Tuning a nanobody against a YceI-like protein

The chemical problem at this site is how to cover a patch made mostly of loops, where greasy and aromatic side chains lie among charged residues and exposed backbone. A binder has to bury the nonpolar surface without leaving polar groups stranded. The target is a lipid/polyisoprenoid-binding YceI-like domain-containing protein from Pseudomonadota, and the binder is a 117-residue nanobody.

Target sequence: MNKTLIALALTSTLNVSAFAADSYTIDSRHTFPSFEVSHLGFSIQRGRFNNSAGKITLDTSAKSGSIDVTIDTASIDTGLAELEKHLQGEDFFDVAKYPTITFTSKSLKFEGDKLIGANGDFTMHGVTKPVNLVIDHFRCAPHPMNKKPTCGANATTTIKRSEFGITKYVPAVGDEVKIVIQVEATKD

Starting nanobody: QWQLVESGGGLVQAGGSLRLSCTASGFTVSSVHMGWYRQTAGNEREWVAFIYKSGRLLYADSVKGRFTISRDNAKNTVYLQMNSLKPEDTAVYYCAAIDLPKFKDSWGQGTPVTVSS

Co-folded model of the target and the binder:
């Protein structure tokens, strides 16, 4: 009587929750790159771009990821229509020729589990320069309404607009521009 | 209507000094923001020294401690005193008046400065 031994192969499942980068899509309704610039040394004036889009990847265990963001330059909003018209013109952003501002990065900086910065290529007015973002708030959690994994951050950096060929009225309208970003992104 | 006339440019050896003058007509120099700018061939015009309407002074990092902007309201004139000149200061120097509320600026014709080594 031949007894057939059936060897069941045990499939071990490894729960390696830390090996895959997560992909996120920027929520354009909660993401507004903003700028601050000195006006005559009296005050800091603010404006923002209302329409941004992009993709972010994060692997917090591997302390790595990427950023690919596009800003619509025609979406500039200062609250004053006459100023917006000037800023869209050839003396400033020249939106007809340069419809987008972009930031791309594959060099994220972590302190422990905390995202604290990003180095990347910032392209504005046809000029690309390396820029370092400082991230001073970063949180990922399930969204309370739909439970989708959601990340949010606040970031800042400073540029000189003259290095991008936007020189009109320097220094009465300041050369240094502080970029202030709030961003939210939802997992794909 | 607004006119700016620069003078005082020329050839000077490194380490030397020049005083540029900018005489205004059609407005008073104390009623607007005024500045000195410079341009080398193939480059955009760059800011050098600035005087706000209020009288506050501002300088580009490259000229701090060497250049001084001043204003003489009685002569309706703005000056740029340039000391310790370097070959890198070689440029055409322009005076400008800026009226930011009206998004307007006015420029002089420029005065050439050459600093030889």
């Amino acid at each position: 009587m031949n007894k057939t031994l059936i060897a069941l192969a045990l499939t071990s499942t490894l729960n390696v929750s830390a090996f895959a980068a997560d992909s996120y899509t920027i929520d354009s309704r909660h993401t507004f790159p903003s700028f601050e610039v000195s006006h005559l040394g009296f005050s800091i004036q603010r404006g923002r771009f209302n329409n941004s889009a992009g993709k972010i990847t994060l692997d917090t265990s591997a302390k790595s990821g990427s950023i690919d963001v596009t800003i619509d330059t025609a979406s500039i909003d200062t609250g004053l229509a006459e100023l917006e018209k000037h800023l869209q013109g050839e003396d400033f952003f020249d939106v007809a020729k340069y419809p987008t501002i972009t930031f791309t990065s594959k060099s994220l900086k972590f302190e422990g589990d905390k995202l604290i910065g990003a180095n990347g290529d910032f392209t504005m007015h046809g000029v690309t320069k390396p820029v370092n973002l400082v991230i001073d708030h970063f949180r990922c959690a399930p969204h309370p309404m739909n439970k989708k994994p959601t990340c949010g951050a606040n970031a800042t950096t400073t540029i000189k607009r003259s290095e991008f060929g936007i020189t009109k009225y320097v220094p009465a309208v300041g050369d240094e521009v502080k970029i202030v970003i709030q961003v939210e992104a939802t997992k794909d | 209507q607004w006119q700016l006339v620069e003078s005082g440019g020329g050839l000077v050896q490194a380490g030397g000094s020049l005083r540029l003058s900018c005489t205004a007509s059609g407005f008073t120099v104390s009623s607007v923001h005024m500045g000195w700018y410079r341009q080398t061939a193939g480059n955009e015009r760059e800011w050098v020294a600035f005087i706000y309407k209020s009288g506050r002074l501002l300088y580009a990092d490259s000229v701090k401690g060497r250049f001084t902007i001043s204003r003489d309201n009685a002569k309706n004139t703005v000056y740029l005193q340039m000391n310790s000149l370097k070959p890198e200061d070689t440029a055409v120097y322009y005076c400008a008046a800026i009226d930011l509320p009206k998004f307007k600026d006015s420029w002089g014709q420029g005065t050439p400065v050459t600093v030889s080594s």

Nothing here is measured in a lab: both the structures and the effects of mutations are computed. Numbering runs sequentially along each chain, without an antibody scheme. Each mutant is made from, and compared with, the working design, meaning the best one so far.

Mutating F to W at position 103, in CDR3, is predicted to be helpful. The phenylalanine rests against target E82, L83 and H86, with a backbone hydrogen bond to target Y169. Tryptophan gives up E82 but keeps the rest, adds packing against target F92 and Y169, and hydrogen bonds to H86. The larger ring probably bridges the helix and nearby loops better. W103 enters the working design.

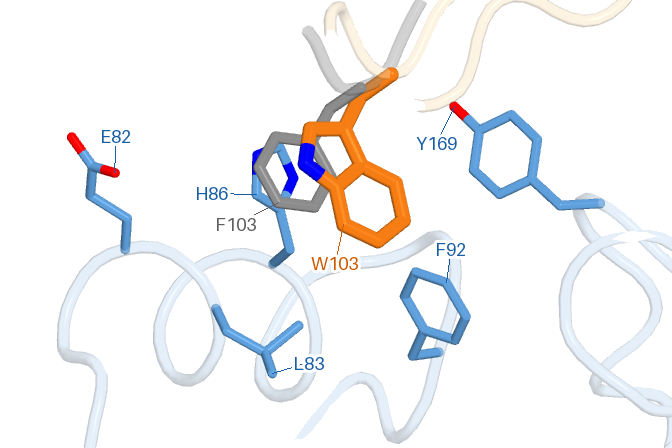
F to W at position 103, with the old side chain gray, the new one orange, and target E82, L83, H86, F92 and Y169 blue. Only one of the repeated predictions is pictured each time, with dashes for its possible hydrogen bonds; the text follows the consensus of the predictions, so the two can differ.

Combining I to W at position 98 with W to L at position 103 is predicted to be very damaging. Both original CDR3 residues lie against target Y169. The mutant cannot be placed reliably, so crowding at 98 and loss of the ring at 103 are only possible explanations.

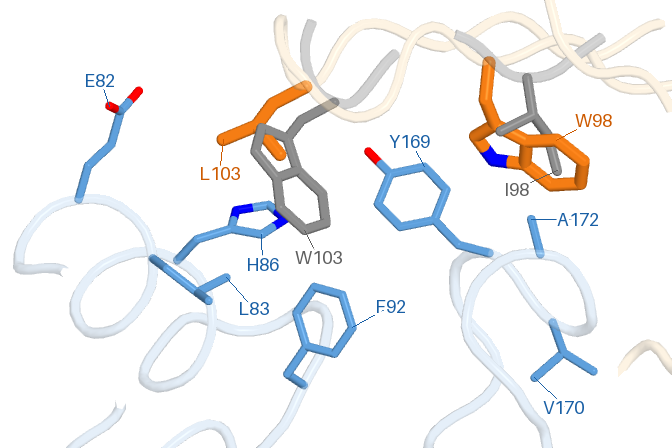
I to W at position 98 and W to L at position 103, with target L83, H86, F92 and Y169.

With Y to F at position 52 and D to F at position 105, the nanobody is expected to be a much weaker binder. In the working design, Y52 of CDR2 touches target L40, while D105 of CDR3 forms a salt bridge with target K168 and leans on Y169. No dependable complex emerges. Both mutations remove polar groups, and either could be responsible.

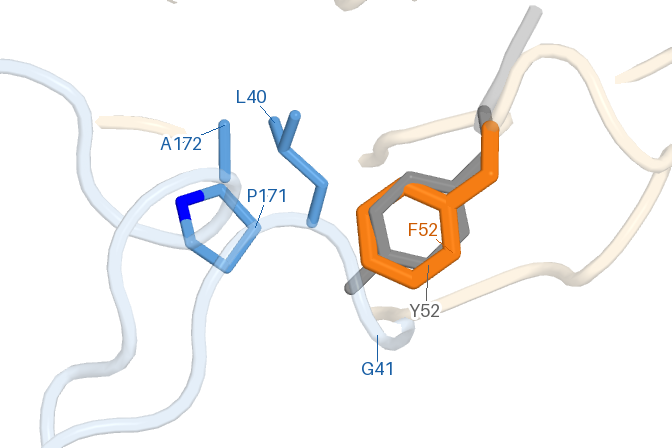
Y to F at position 52, near target L40, G41, P171 and A172.

For R to P at position 56 plus D to Y at position 105, the predicted effect is strongly negative. R56, in CDR2, only grazes target L40 and G41. Proline may strain that loop, and tyrosine cannot keep the salt bridge, but the mutant's placement is too uncertain to tell what matters.

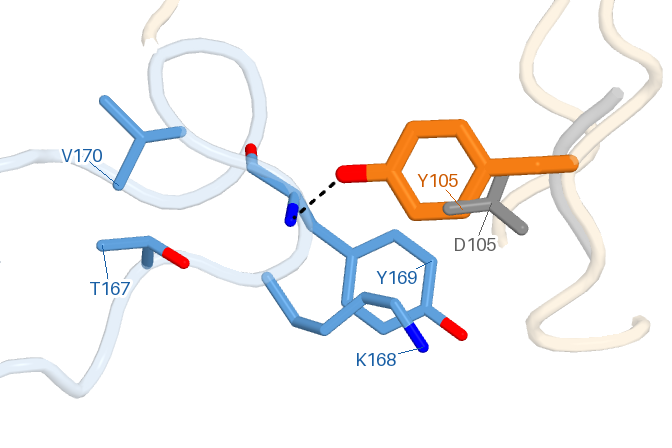
D to Y at position 105, beside target T167, K168, Y169 and V170.

The mutant carrying I to V at position 98 and W to S at position 103 is predicted to bind far more weakly. It has no trustworthy bound structure, though shrinking both side chains would plausibly uncover much of target Y169.

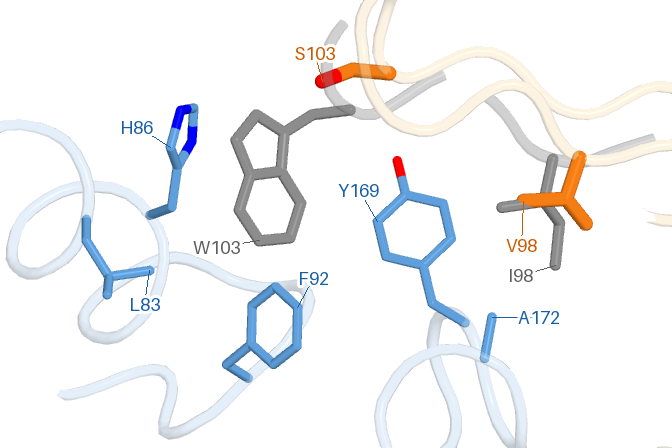
I to V at position 98 and W to S at position 103, with target L83, H86, F92 and Y169.

On its own, W to R at position 103 is predicted to be very harmful, and no convincing binding arrangement remains. Arginine is long and can donate hydrogen bonds, but a flexible, charged chain seems a poor substitute for a broad ring against target L83 and F92. W103 stays.

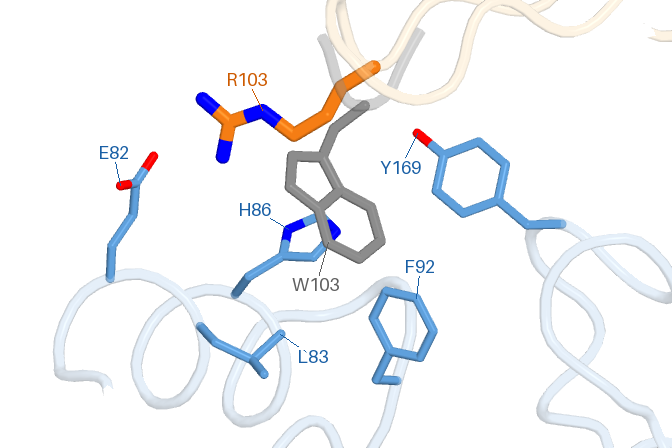
W to R at position 103, among target E82, L83, H86, F92 and Y169.

Together, Y to Q at position 52 and R to S at position 56 are predicted to be tolerated, with essentially no change. Q52 still touches target L40 and adds a hydrogen bond to its backbone, while S56 loses the arginine's marginal contacts. This part of CDR2 looks permissive, although a gain could be masking a loss. The working design keeps Y52 and R56.

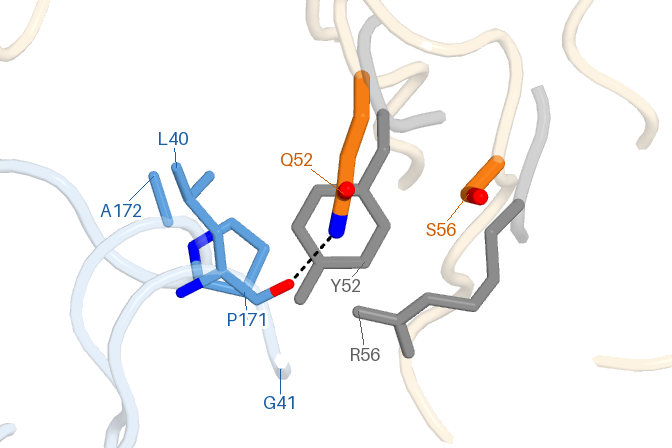
Y to Q at position 52 and R to S at position 56, near target L40, G41, P171 and A172.

Pairing F to W at position 50 with D to N at position 105 is expected to give a far weaker binder. F50, in CDR2, covers target P171 and A172, where tryptophan may be too bulky. Asparagine removes the charge facing target K168. Without a credible complex, the two effects cannot be separated.

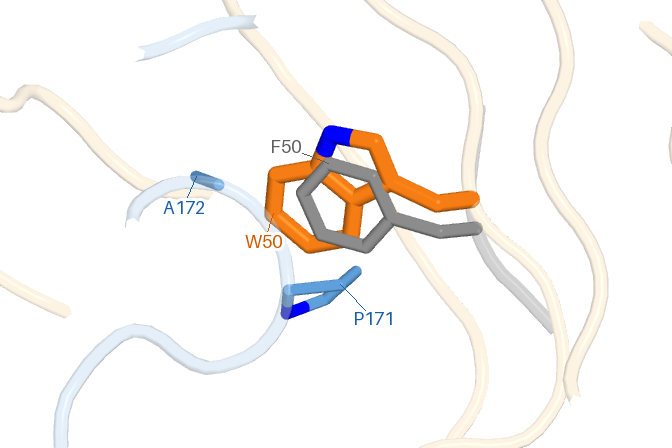
F to W at position 50, next to target P171 and A172.

The predicted effect of H to L at position 33, in CDR1, is negative. Histidine sits against target L40, whereas leucine only brushes L40 and A172. The flat ring apparently fits better, even though leucine is greasier, and H33 is retained.

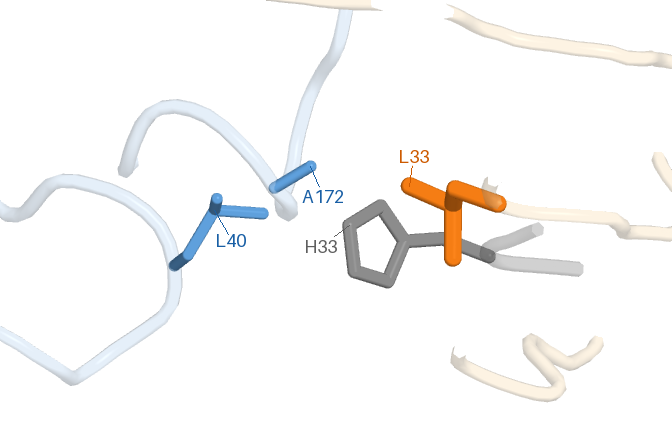
H to L at position 33, with target L40 and A172.

With P to R at position 101 and D to Q at position 105, the nanobody is predicted to bind more tightly. Neither residue at 101, in CDR3, makes lasting contact with the target. Q105 trades the salt bridge for packing along target K168, stays against Y169 and hydrogen bonds to the Y169 backbone. Nearby, binder L100 loses its contact with target A172. Glutamine's extra reach is a plausible explanation, but its contribution is not isolated. Both mutations are carried forward.

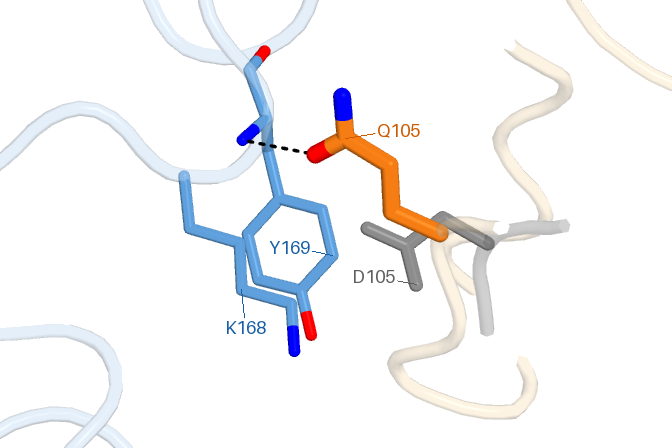
D to Q at position 105, beside target K168 and Y169.

Taken alone, W to L at position 103 is predicted to be severely damaging. The backbone hydrogen bond to target Y169 survives, but the packing against L83, H86, F92 and Y169 disappears. This suggests that hydrophobicity is insufficient without the breadth of an aromatic ring.

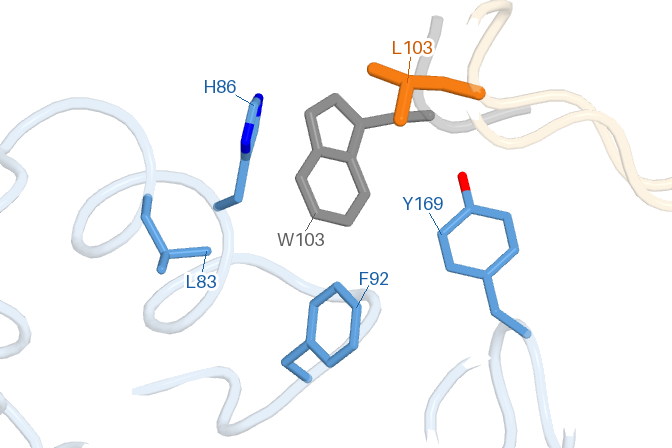
W to L at position 103, among target L83, H86, F92 and Y169.

A mutant with L to Y at position 100 and Q to L at position 105 is expected to bind much more weakly. L100, in CDR3, nestles among target L40, Y169 and V173, where tyrosine might not fit. Leucine at 105 has no amide to bond with the target backbone. Both ideas are tentative, since the mutant's position on the target is unresolved.

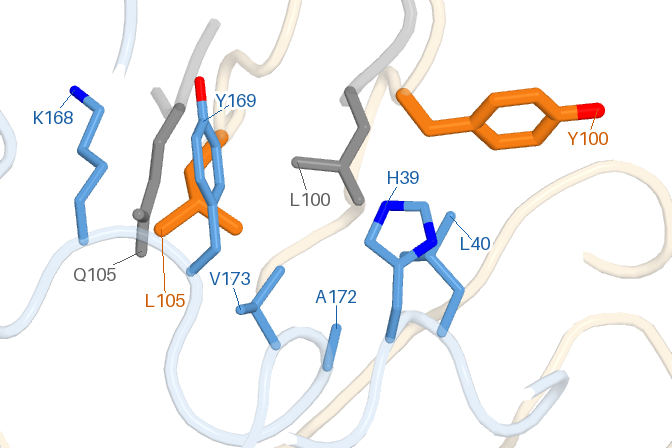
L to Y at position 100 and Q to L at position 105, with target L40, K168, Y169 and V173.

Changing only Q to S at position 105 has a large negative predicted effect. Serine scarcely reaches target K168 and Y169, and the hydrogen bond is gone. It is polar, but probably too short. The working design keeps Q105.

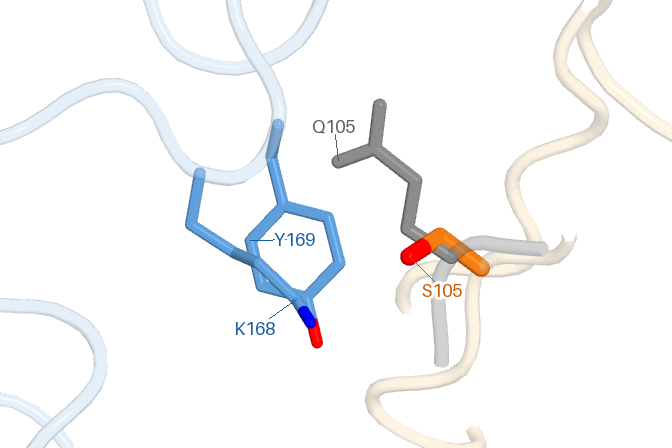
Q to S at position 105, next to target K168 and Y169.

The combination of D to S at position 99 and R to E at position 101 is predicted to be advantageous. Neither CDR3 position holds a steady contact with the target before or after, so the contacts do not explain the gain. Loop shape or charge distribution might be involved. Both mutations join the working design.

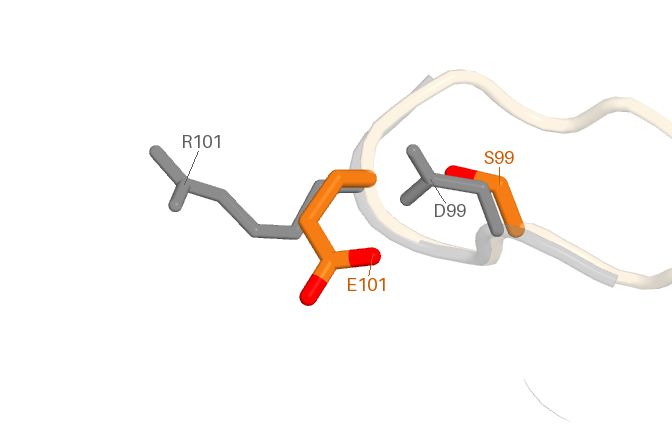
D to S at position 99 and R to E at position 101, with no target residue close enough to draw.

Mutating K to S at position 104 along with Q to L at position 105 is predicted to be very harmful. Lysine and serine at 104, in CDR3, both just skim target Y169. L105 loses the hydrogen bond and the K168 contact, and hardly meets Y169. The visible losses are at 105, though 104 may contribute. Neither mutation is kept.

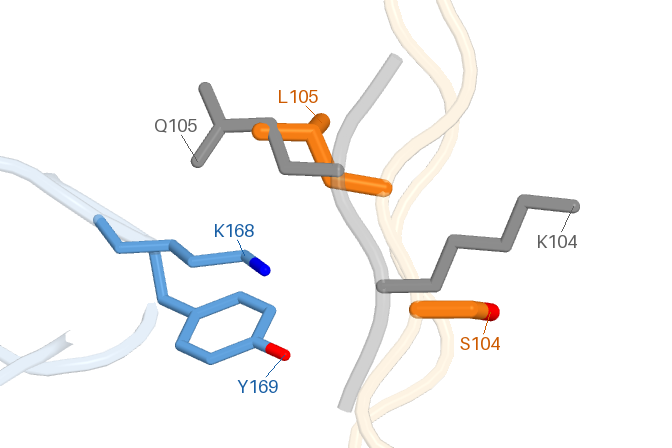
K to S at position 104 and Q to L at position 105, beside target K168 and Y169.

The best design overall differs from the start by S99, E101, W103 and Q105. It is expected to be a much stronger binder than the starting nanobody, with moderate confidence in its modelled interface.

Final sequence: QWQLVESGGGLVQAGGSLRLSCTASGFTVSSVHMGWYRQTAGNEREWVAFIYKSGRLLYADSVKGRFTISRDNAKNTVYLQMNSLKPEDTAVYYCAAISLEKWKQSWGQGTPVTVSS

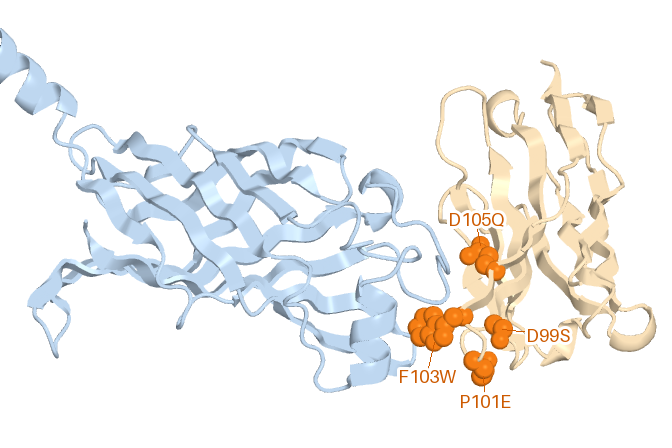
The whole final complex, with the target pale blue, the binder pale orange and the side chains that differ from the start as orange spheres.

The predictions favor a binder that surrounds target Y169 and covers the loop around it. Position 103 wants a broad aromatic, preferably tryptophan, spanning target L83, H86, F92 and Y169. Its side-chain hydrogen bond to H86 is absent from the final model, so packing looks like the steadier feature. Position 105 suits glutamine, long enough to lie along target K168 and able to bond to the Y169 backbone. Aliphatic I98 and L100 complete the binder's packing around that tyrosine.

Further along, binder W47, F50 and L58 supply nonpolar cover for target V170 to A172, and framework Y37 hydrogen bonds to the V170 backbone. Around target L40, the predictions prefer histidine to leucine at binder position 33. They allow more freedom at 52 and 56, even though R56 bonds to the L40 backbone in the final model. They argue against small, aliphatic or positively charged residues at 103, and against serine at 105. Hydrophobic residues at 105 and larger rings at 50, 98 or 100 also look risky, but that evidence comes only from paired mutations.